The target was a bacterial cytochrome P460 domain-containing protein. Its site combined aromatic and aliphatic side chains with a few polar groups, spread over helices, loops and some strand residues.

Target sequence: MRIPIFLCASWISFSGFCSSNASFPDDIENMVRVKQSIIPGRDVVLPESTPTFLQETVKMYNWINNGQGTTINIFVPENKVSAYKTHGPYEDGVTAVAIYEDQDIIFVTEHLAGEPLYGTYDRLGNDISHTHPSFNVSTCNACHNGYRDICRGGTCATPIIDVFKPKK

Starting minibinder, 73 residues: QKKEMTPELMEQFMKDMFQFMKDNKDKLEADDEGEEIKVYDEMYEKMKDFFKKNNLSEESSKQGIGQFALALI

The predicted pose of the binder on its target:
Amino acid sequence: MRIPIFLCASWISFSGFCSSNASFPDDIENMVRVKQSIIPGRDVVLPESTPTFLQETVKMYNWINNGQGTTINIFVPENKVSAYKTHGPYEDGVTAVAIYEDQDIIFVTEHLAGEPLYGTYDRLGNDISHTHPSFNVSTCNACHNGYRDICRGGTCATPIIDVFKPKK
Amino acid sequence: QKKEMTPELMEQFMKDMFQFMKDNKDKLEADDEGEEIKVYDEMYEKMKDFFKKNNLSEESSKQGIGQFALALI
């Protein structure tokens, strides 16, 4: 690198982004639900034709709710619903929260200048990102960056497929 | 000898798997259960190939599967 000043300027710019966890939104109660997903519990009987990948996937979530599964509800600001349903990049204020039913876990995605910011909170707004590897912001970034070419902005409002959708 | 999942490997894994899903989207969305099962079986083989190619530990391989599945819900 021939320009140490640019590296310092880059760090200063990223210092602005380095407070860059998504904030706990103060308007969650006014948000609207745009999606509901179900993580089945370990005792749910899957159809015999269930592909091996999906069978292994269910086992990977046994740490959630003592293996009993949960329902995930995704909420966005009411005036951002149409924007959220695009594939991005998103305007500022397209905040999405994923709330696990009966669990003290809220995942937050904010968007700033077309880039996602992530945070993981309990229902009181305490940062719990350090309590599980799946909650860590760097893990959020690693996974979401992997599919940015497919879901621009690193976040898809709708998954490419619904792995647990009912057949027929 | 076994490696652990790094952010760079996780990003590449997710890119490879989501690209596979995009390339097979029509088959995955068809009302043909036999075709869908074949695509999912091929998907799992690609995951295992990635883990083997990168010499990932069993724990890291499980982490990769779990994170990919979470992104699908």

All structures here were models, and every effect on binding was predicted from them rather than measured. Each variant was made from the template, meaning the best design up to that point, and mutations always refer to the binder.

## Leu70→Met

With Leu70→Met in helix 3, predicted affinity was similar to that of the starting design. Neither version could be placed on the target reliably, so there were no contacts to compare. Exchanging a branched hydrophobic side chain for a more flexible one was not enough by itself, and the template stayed.

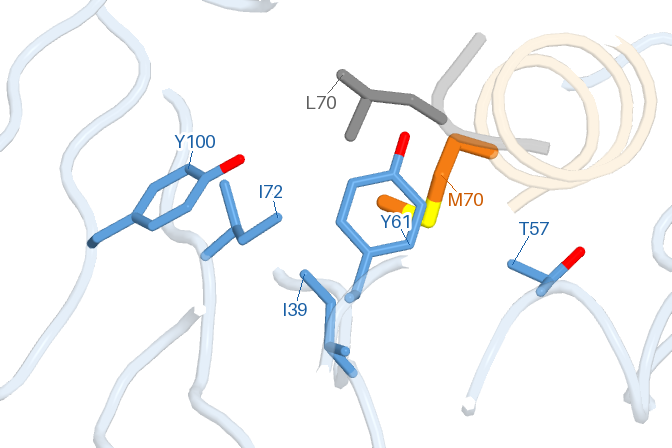
Leu70→Met is shown with the old side chain in gray, the new one in orange, and target residues including Ile39, Thr57 and Tyr61 in blue. These views use one predicted model apiece and draw its polar contacts as dashes; the text goes by what most predictions agree on, which may be fewer bonds.

## Met43→Leu

The modelled interaction was essentially unaffected by Met43→Leu in helix 2. The leucine rested against target Phe53, a reasonable nonpolar pairing, but the starting design offered no trustworthy contacts for comparison. Met43 was kept.

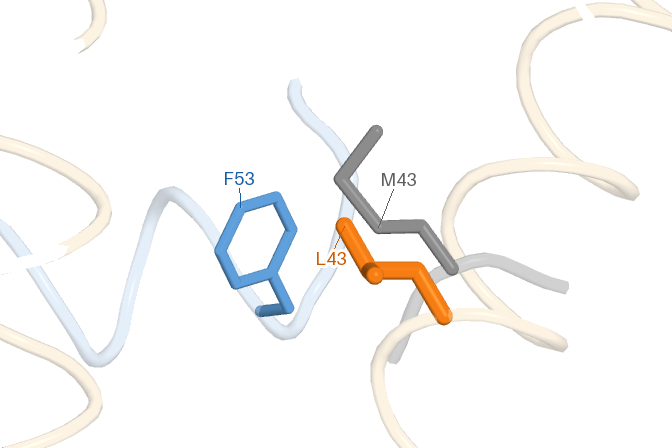
Met43→Leu is shown beside target Phe53.

## Glu11→Ser

Putting Glu11→Ser into helix 1 left the predicted grip about the same. The serine hydrogen-bonded to the backbone of target Ala142, as a small hydroxyl side chain readily can. That brought no evident overall gain, and the mutation was dropped.

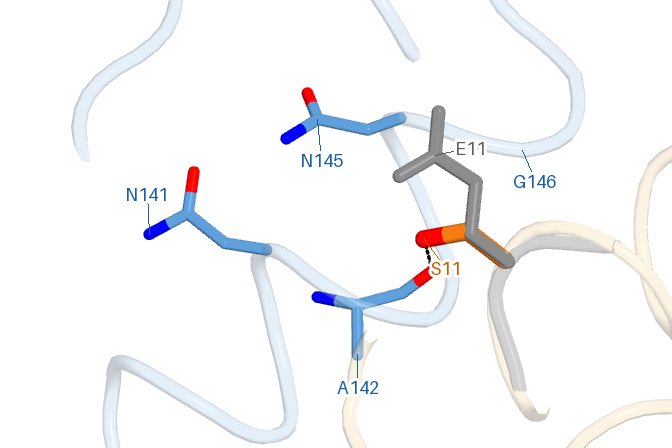
Glu11→Ser is shown with target Asn141, Ala142, Asn145 and Gly146.

## Met21→Leu

Met21→Leu, also in helix 1, was probably a neutral change according to the prediction. Leucine lay against target Ile160 and Ile161. Those aliphatic partners could plausibly suit methionine just as well, and the starting design remained the template.

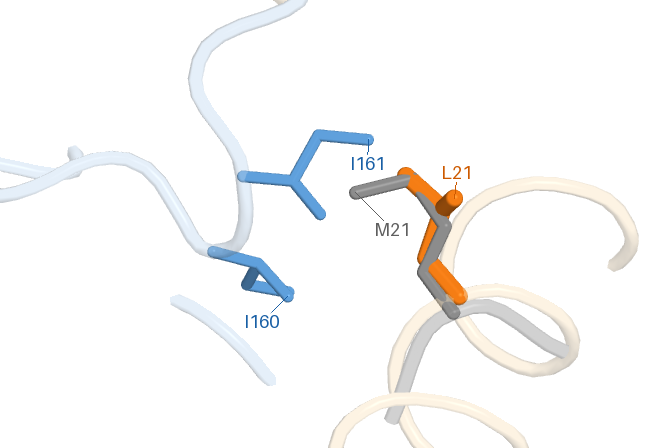
Met21→Leu is shown next to target Ile160 and Ile161.

## Met10→Leu, Leu70→Met and Ile73→Gln

Combining Met10→Leu, Leu70→Met and Ile73→Gln gave far higher predicted affinity, and this variant became the template. Where the start had lacked a dependable placement, Leu10 in helix 1 now met target Ala142, and Met70 in helix 3 packed against target Ile39 and Tyr61. Gln73, at the binder's tail, made a backbone hydrogen bond with target Lys35.

Holding separate parts of the site may have settled the binder's orientation. Leu70→Met had made no real difference alone, so the gain apparently needed at least one of the other mutations.

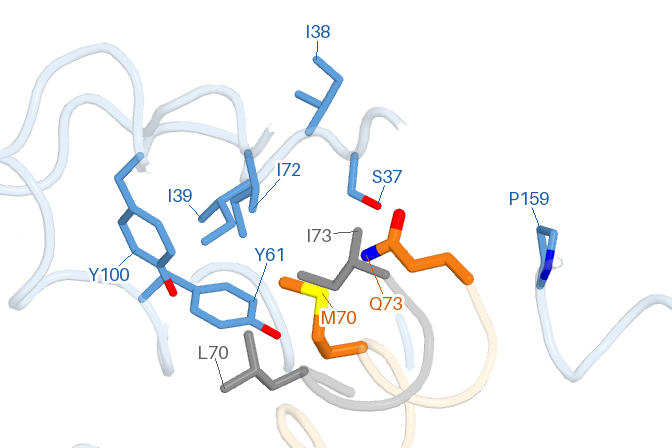
Ile73→Gln and Leu70→Met are shown with target residues including Ser37, Ile38, Ile39 and Tyr61.

## Met21→Asn and Ala71→Met

The predicted interaction suffered badly with Met21→Asn and Ala71→Met, and both were discarded. In the template, Met21 had contacted target Phe164 and Ala71 had sat against target Tyr147, whereas the variant had no reliable binding position. Asparagine may have given up useful nonpolar packing, or methionine may have been too large for the alanine's space. The two effects could not be separated.

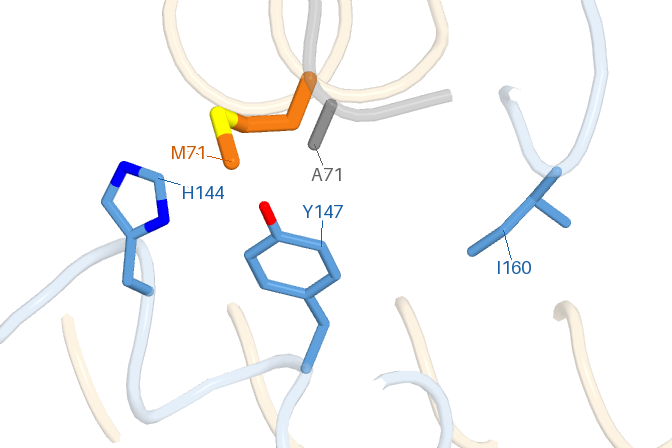
Ala71→Met is shown with target His144, Tyr147 and Ile160.

## Gln63→Ala and Gln67→Ala

Adding Gln63→Ala and Gln67→Ala to helix 3 left the computed grip roughly unchanged, so the template stood. Gln63 had only grazed target Met60, and Gln67 had brushed target Ser134, Thr139 and Cys143. Afterwards, Ala63 had no consistent partner and Ala67 just reached target Cys143. Such marginal contacts probably left little to lose by shortening the side chains.

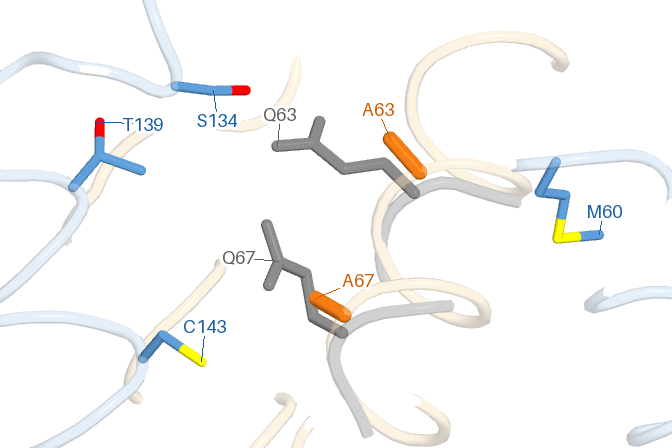
Gln63→Ala and Gln67→Ala are shown with target Met60, Ser134, Thr139 and Cys143.

## Pro7→Gln and Phe18→Lys

Pro7→Gln with Phe18→Lys was predicted to make a much worse binder and was not carried forward. Pro7 had touched target Ser138, while Phe18 had nestled among target Tyr147, Ile150 and Ile160. The variant could no longer be positioned with confidence. Putting a charged lysine into that hydrophobic patch seemed the likelier cause, although losing the proline could also have mattered.

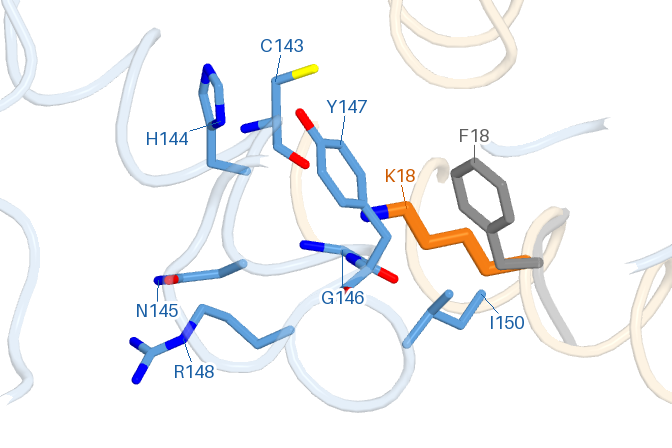
Phe18→Lys is shown with the variant laid onto the earlier design's pose, near target residues including Gly146, Tyr147 and Ile150.

## Met14→Ser, Lys25→Leu and Glu36→Val

The variant carrying Met14→Ser, Lys25→Leu and Glu36→Val had lower predicted affinity than the template, which was retained. Met14 had packed against target Cys143 and Tyr147. Serine stayed on Cys143 and hydrogen-bonded to its backbone, but no longer reached the tyrosine. Leu25 and Val36 had no lasting contacts, so Lys25's packing against target Phe164 and Glu36's salt bridge to target Lys165 were both gone.

The binder also shifted, gaining contacts with target Ser49 and Thr139 while losing others with Ser138, Ile150 and Phe164. The gains apparently did not cover the losses.

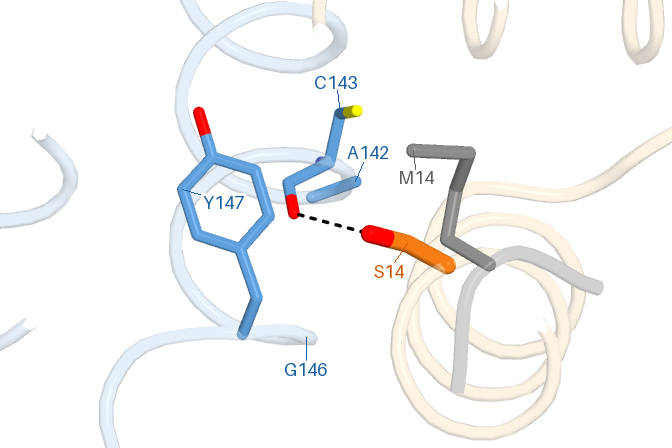
Met14→Ser is shown with target Ala142, Cys143, Gly146 and Tyr147.

## Lys15→Thr, Gly66→Leu and Gln73→Thr

The computed interaction was largely unaffected by Lys15→Thr, Gly66→Leu and Gln73→Thr, and none was kept. Gly66 had been in faint contact with target Met60 and Tyr61, and leucine there packed properly against target Thr57 and Tyr61. Meanwhile, Thr15 only skimmed target Gly146, where lysine had rested. Thr73 traded the backbone hydrogen bond with target Lys35 for glancing contacts with target Leu54 and Pro159. These changes may have cancelled out, or each may have been minor.

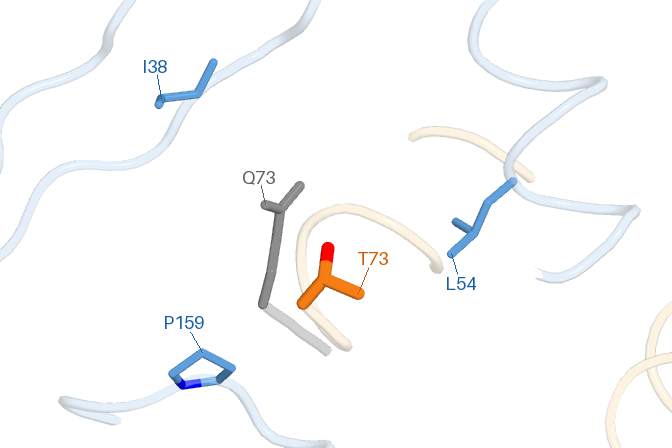
Gln73→Thr is shown with target Ile38, Leu54 and Pro159.

## Ile37→Tyr and Gln63→Phe

Grafting Ile37→Tyr and Gln63→Phe onto the template improved its predicted grip, and both were carried forward. Ile37 in helix 2 had lacked a steady partner, but tyrosine reached target Pro51. Phe63 replaced a slight touch on target Met60 with packing against target Pro133, Ser134 and Thr139. Elsewhere, binder Leu10 and Gln67 gained packing against target Cys143, and binder Tyr40 against target Leu54.

Aromatic rings often sit well on prolines, which may explain the benefit, though neither mutation was tested alone. It also fit the earlier result with Ala63, since a position with little to lose can still have room to gain.

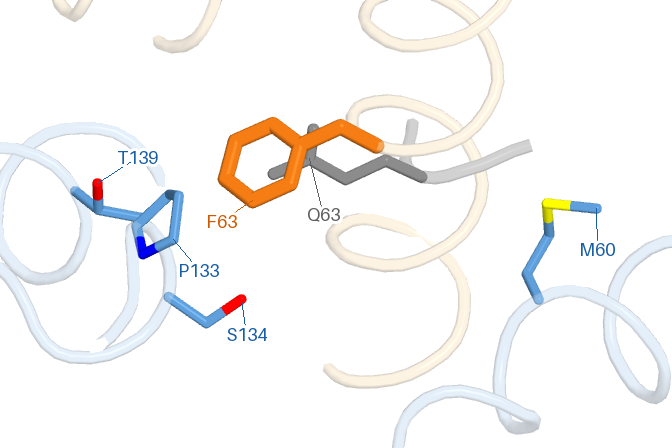
Gln63→Phe is shown with target Met60, Pro133, Ser134 and Thr139.

## Ile65→His

Ile65→His in helix 3 was predicted to give a much better binder, and it became the template. Isoleucine had contacted only target Met60. Histidine kept that contact, added packing against target Phe53 and Glu56, and hydrogen-bonded to target Thr57. Its flat ring with polar nitrogens probably suited a spot where a hydroxyl lay among hydrophobic side chains.

Other contacts adjusted too. Binder Phe18 gained target Cys151, binder Gln67 gained target Ser134, and binder Ala69 moved from target Thr57 to Met60. Binder Tyr44 and Lys62 lost target Glu56 and Met60, respectively. Here the improvement could be assigned to a single mutation.

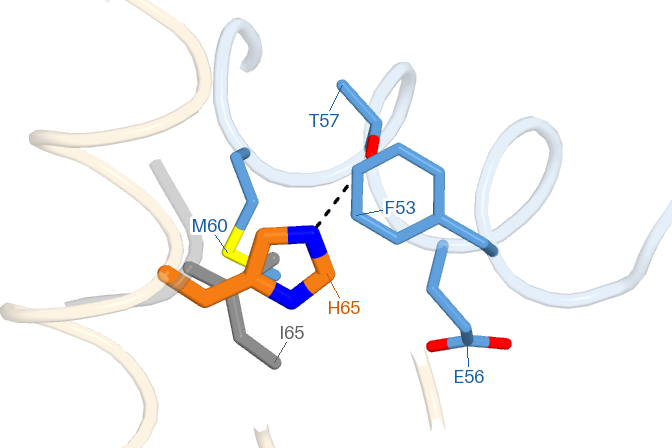
Ile65→His is shown with target Phe53, Glu56, Thr57 and Met60.

## Gln19→Leu

Predicted affinity with Gln19→Leu in helix 1 was similar to the template's, so glutamine stayed. Both side chains merely brushed target Ile150. The position probably lay too far toward the rim for extra hydrophobicity to pay off.

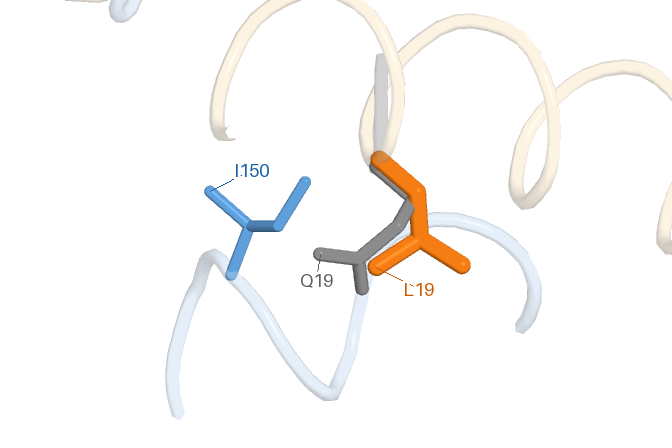
Gln19→Leu is shown beside target Ile150.

## Leu10→Val, Glu11→Ile and Lys15→Ile

The modelled interaction suffered heavily with Leu10→Val, Glu11→Ile and Lys15→Ile, and the template was kept. The contacts explained little of this. Val10 still met target Ala142 and Cys143, and Ile15 still met target Gly146. Ile11 kept target Ala142 but lost Asn145, while binder Tyr44 regained target Glu56. All three new residues were beta-branched, which tends to disfavor helices, so a less stable helix 1 was one possible cause.

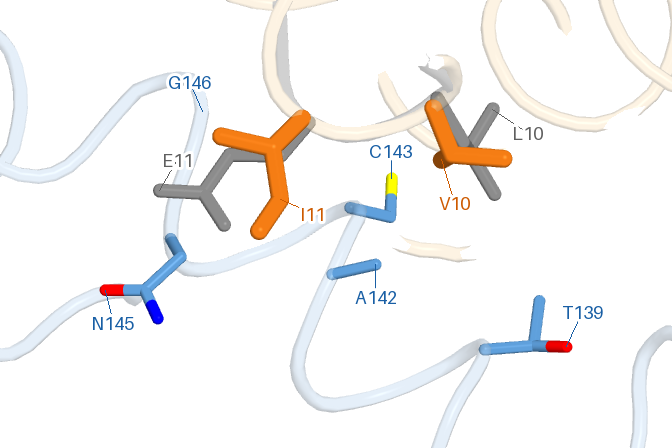
Leu10→Val and Glu11→Ile are shown with target residues including Ala142, Cys143 and Asn145.

## Met14→Asn, Phe18→Ser and Gln73→Ile

Met14→Asn, Phe18→Ser and Gln73→Ile together made a far worse binder in the prediction and were dropped. Asn14 exchanged packing against target Cys143 for a hydrogen bond to the backbone of target Ala142. Ser18 touched target Gly146 and bonded to its backbone, but lost the ring's contacts with target Tyr147, Cys151 and Cys156. Ile73 gave up hydrogen bonds with target Ser37 and Tyr61, packing instead against target Ile39, Thr57, Tyr61 and Val163.

The binder shifted, and its Leu10 and Glu11 came away from target Ala142. As in earlier variants, polar residues at binder positions 14 and 18 seemed poor substitutes for hydrophobic bulk, though the tail mutation may have contributed.

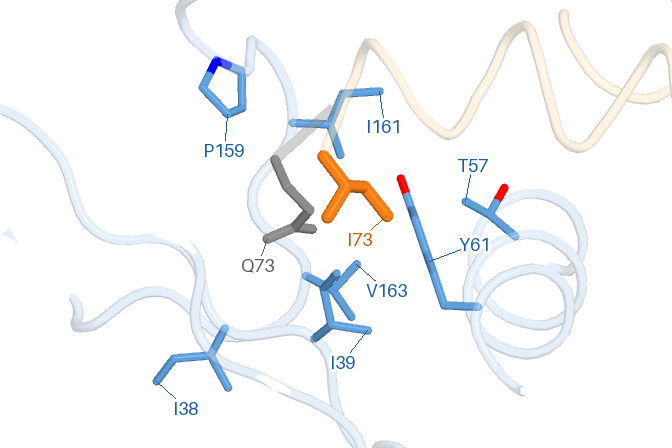
Gln73→Ile is shown with target residues including Ile39, Thr57, Tyr61 and Val163.

## The resulting design

The best design overall was the Ile65→His variant, which also carried Met10→Leu, Ile37→Tyr, Gln63→Phe, Leu70→Met and Ile73→Gln. Its predicted binding was far better than the start's, and its interface was modelled with confidence.

Final sequence: QKKEMTPELLEQFMKDMFQFMKDNKDKLEADDEGEEYKVYDEMYEKMKDFFKKNNLSEESSKFGHGQFAMALQ

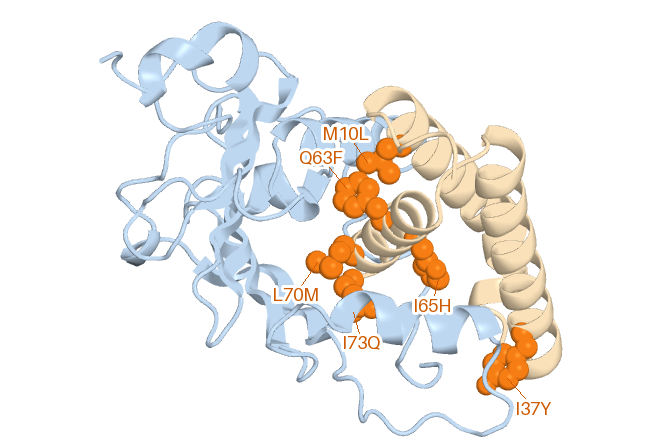
The final complex is shown with the target in pale blue, the binder in pale orange, and side chains that differ from the start as orange spheres.

The predictions favored broad hydrophobic packing with a few well-placed hydrogen bonds. The clearest preference was for histidine at binder position 65, beside target Phe53, Thr57 and Met60. Binder Tyr40, Met43, Tyr44, Met47, Phe68 and Leu72 also gathered around target Phe53. Grouped mutations supported aromatic rings at binder positions 37 and 63, facing target prolines. They also supported binder Leu10 against target Ala142, together with binder Met70 and Gln73 near target Tyr61.

The predictions also favored keeping large nonpolar side chains at binder positions 14, 18 and 21 and a small one at 71, although that evidence came from combined mutations. The changes to avoid were polar or charged replacements on that face of helix 1, several beta-branched residues introduced together in the same helix, and possibly extra bulk at binder position 71.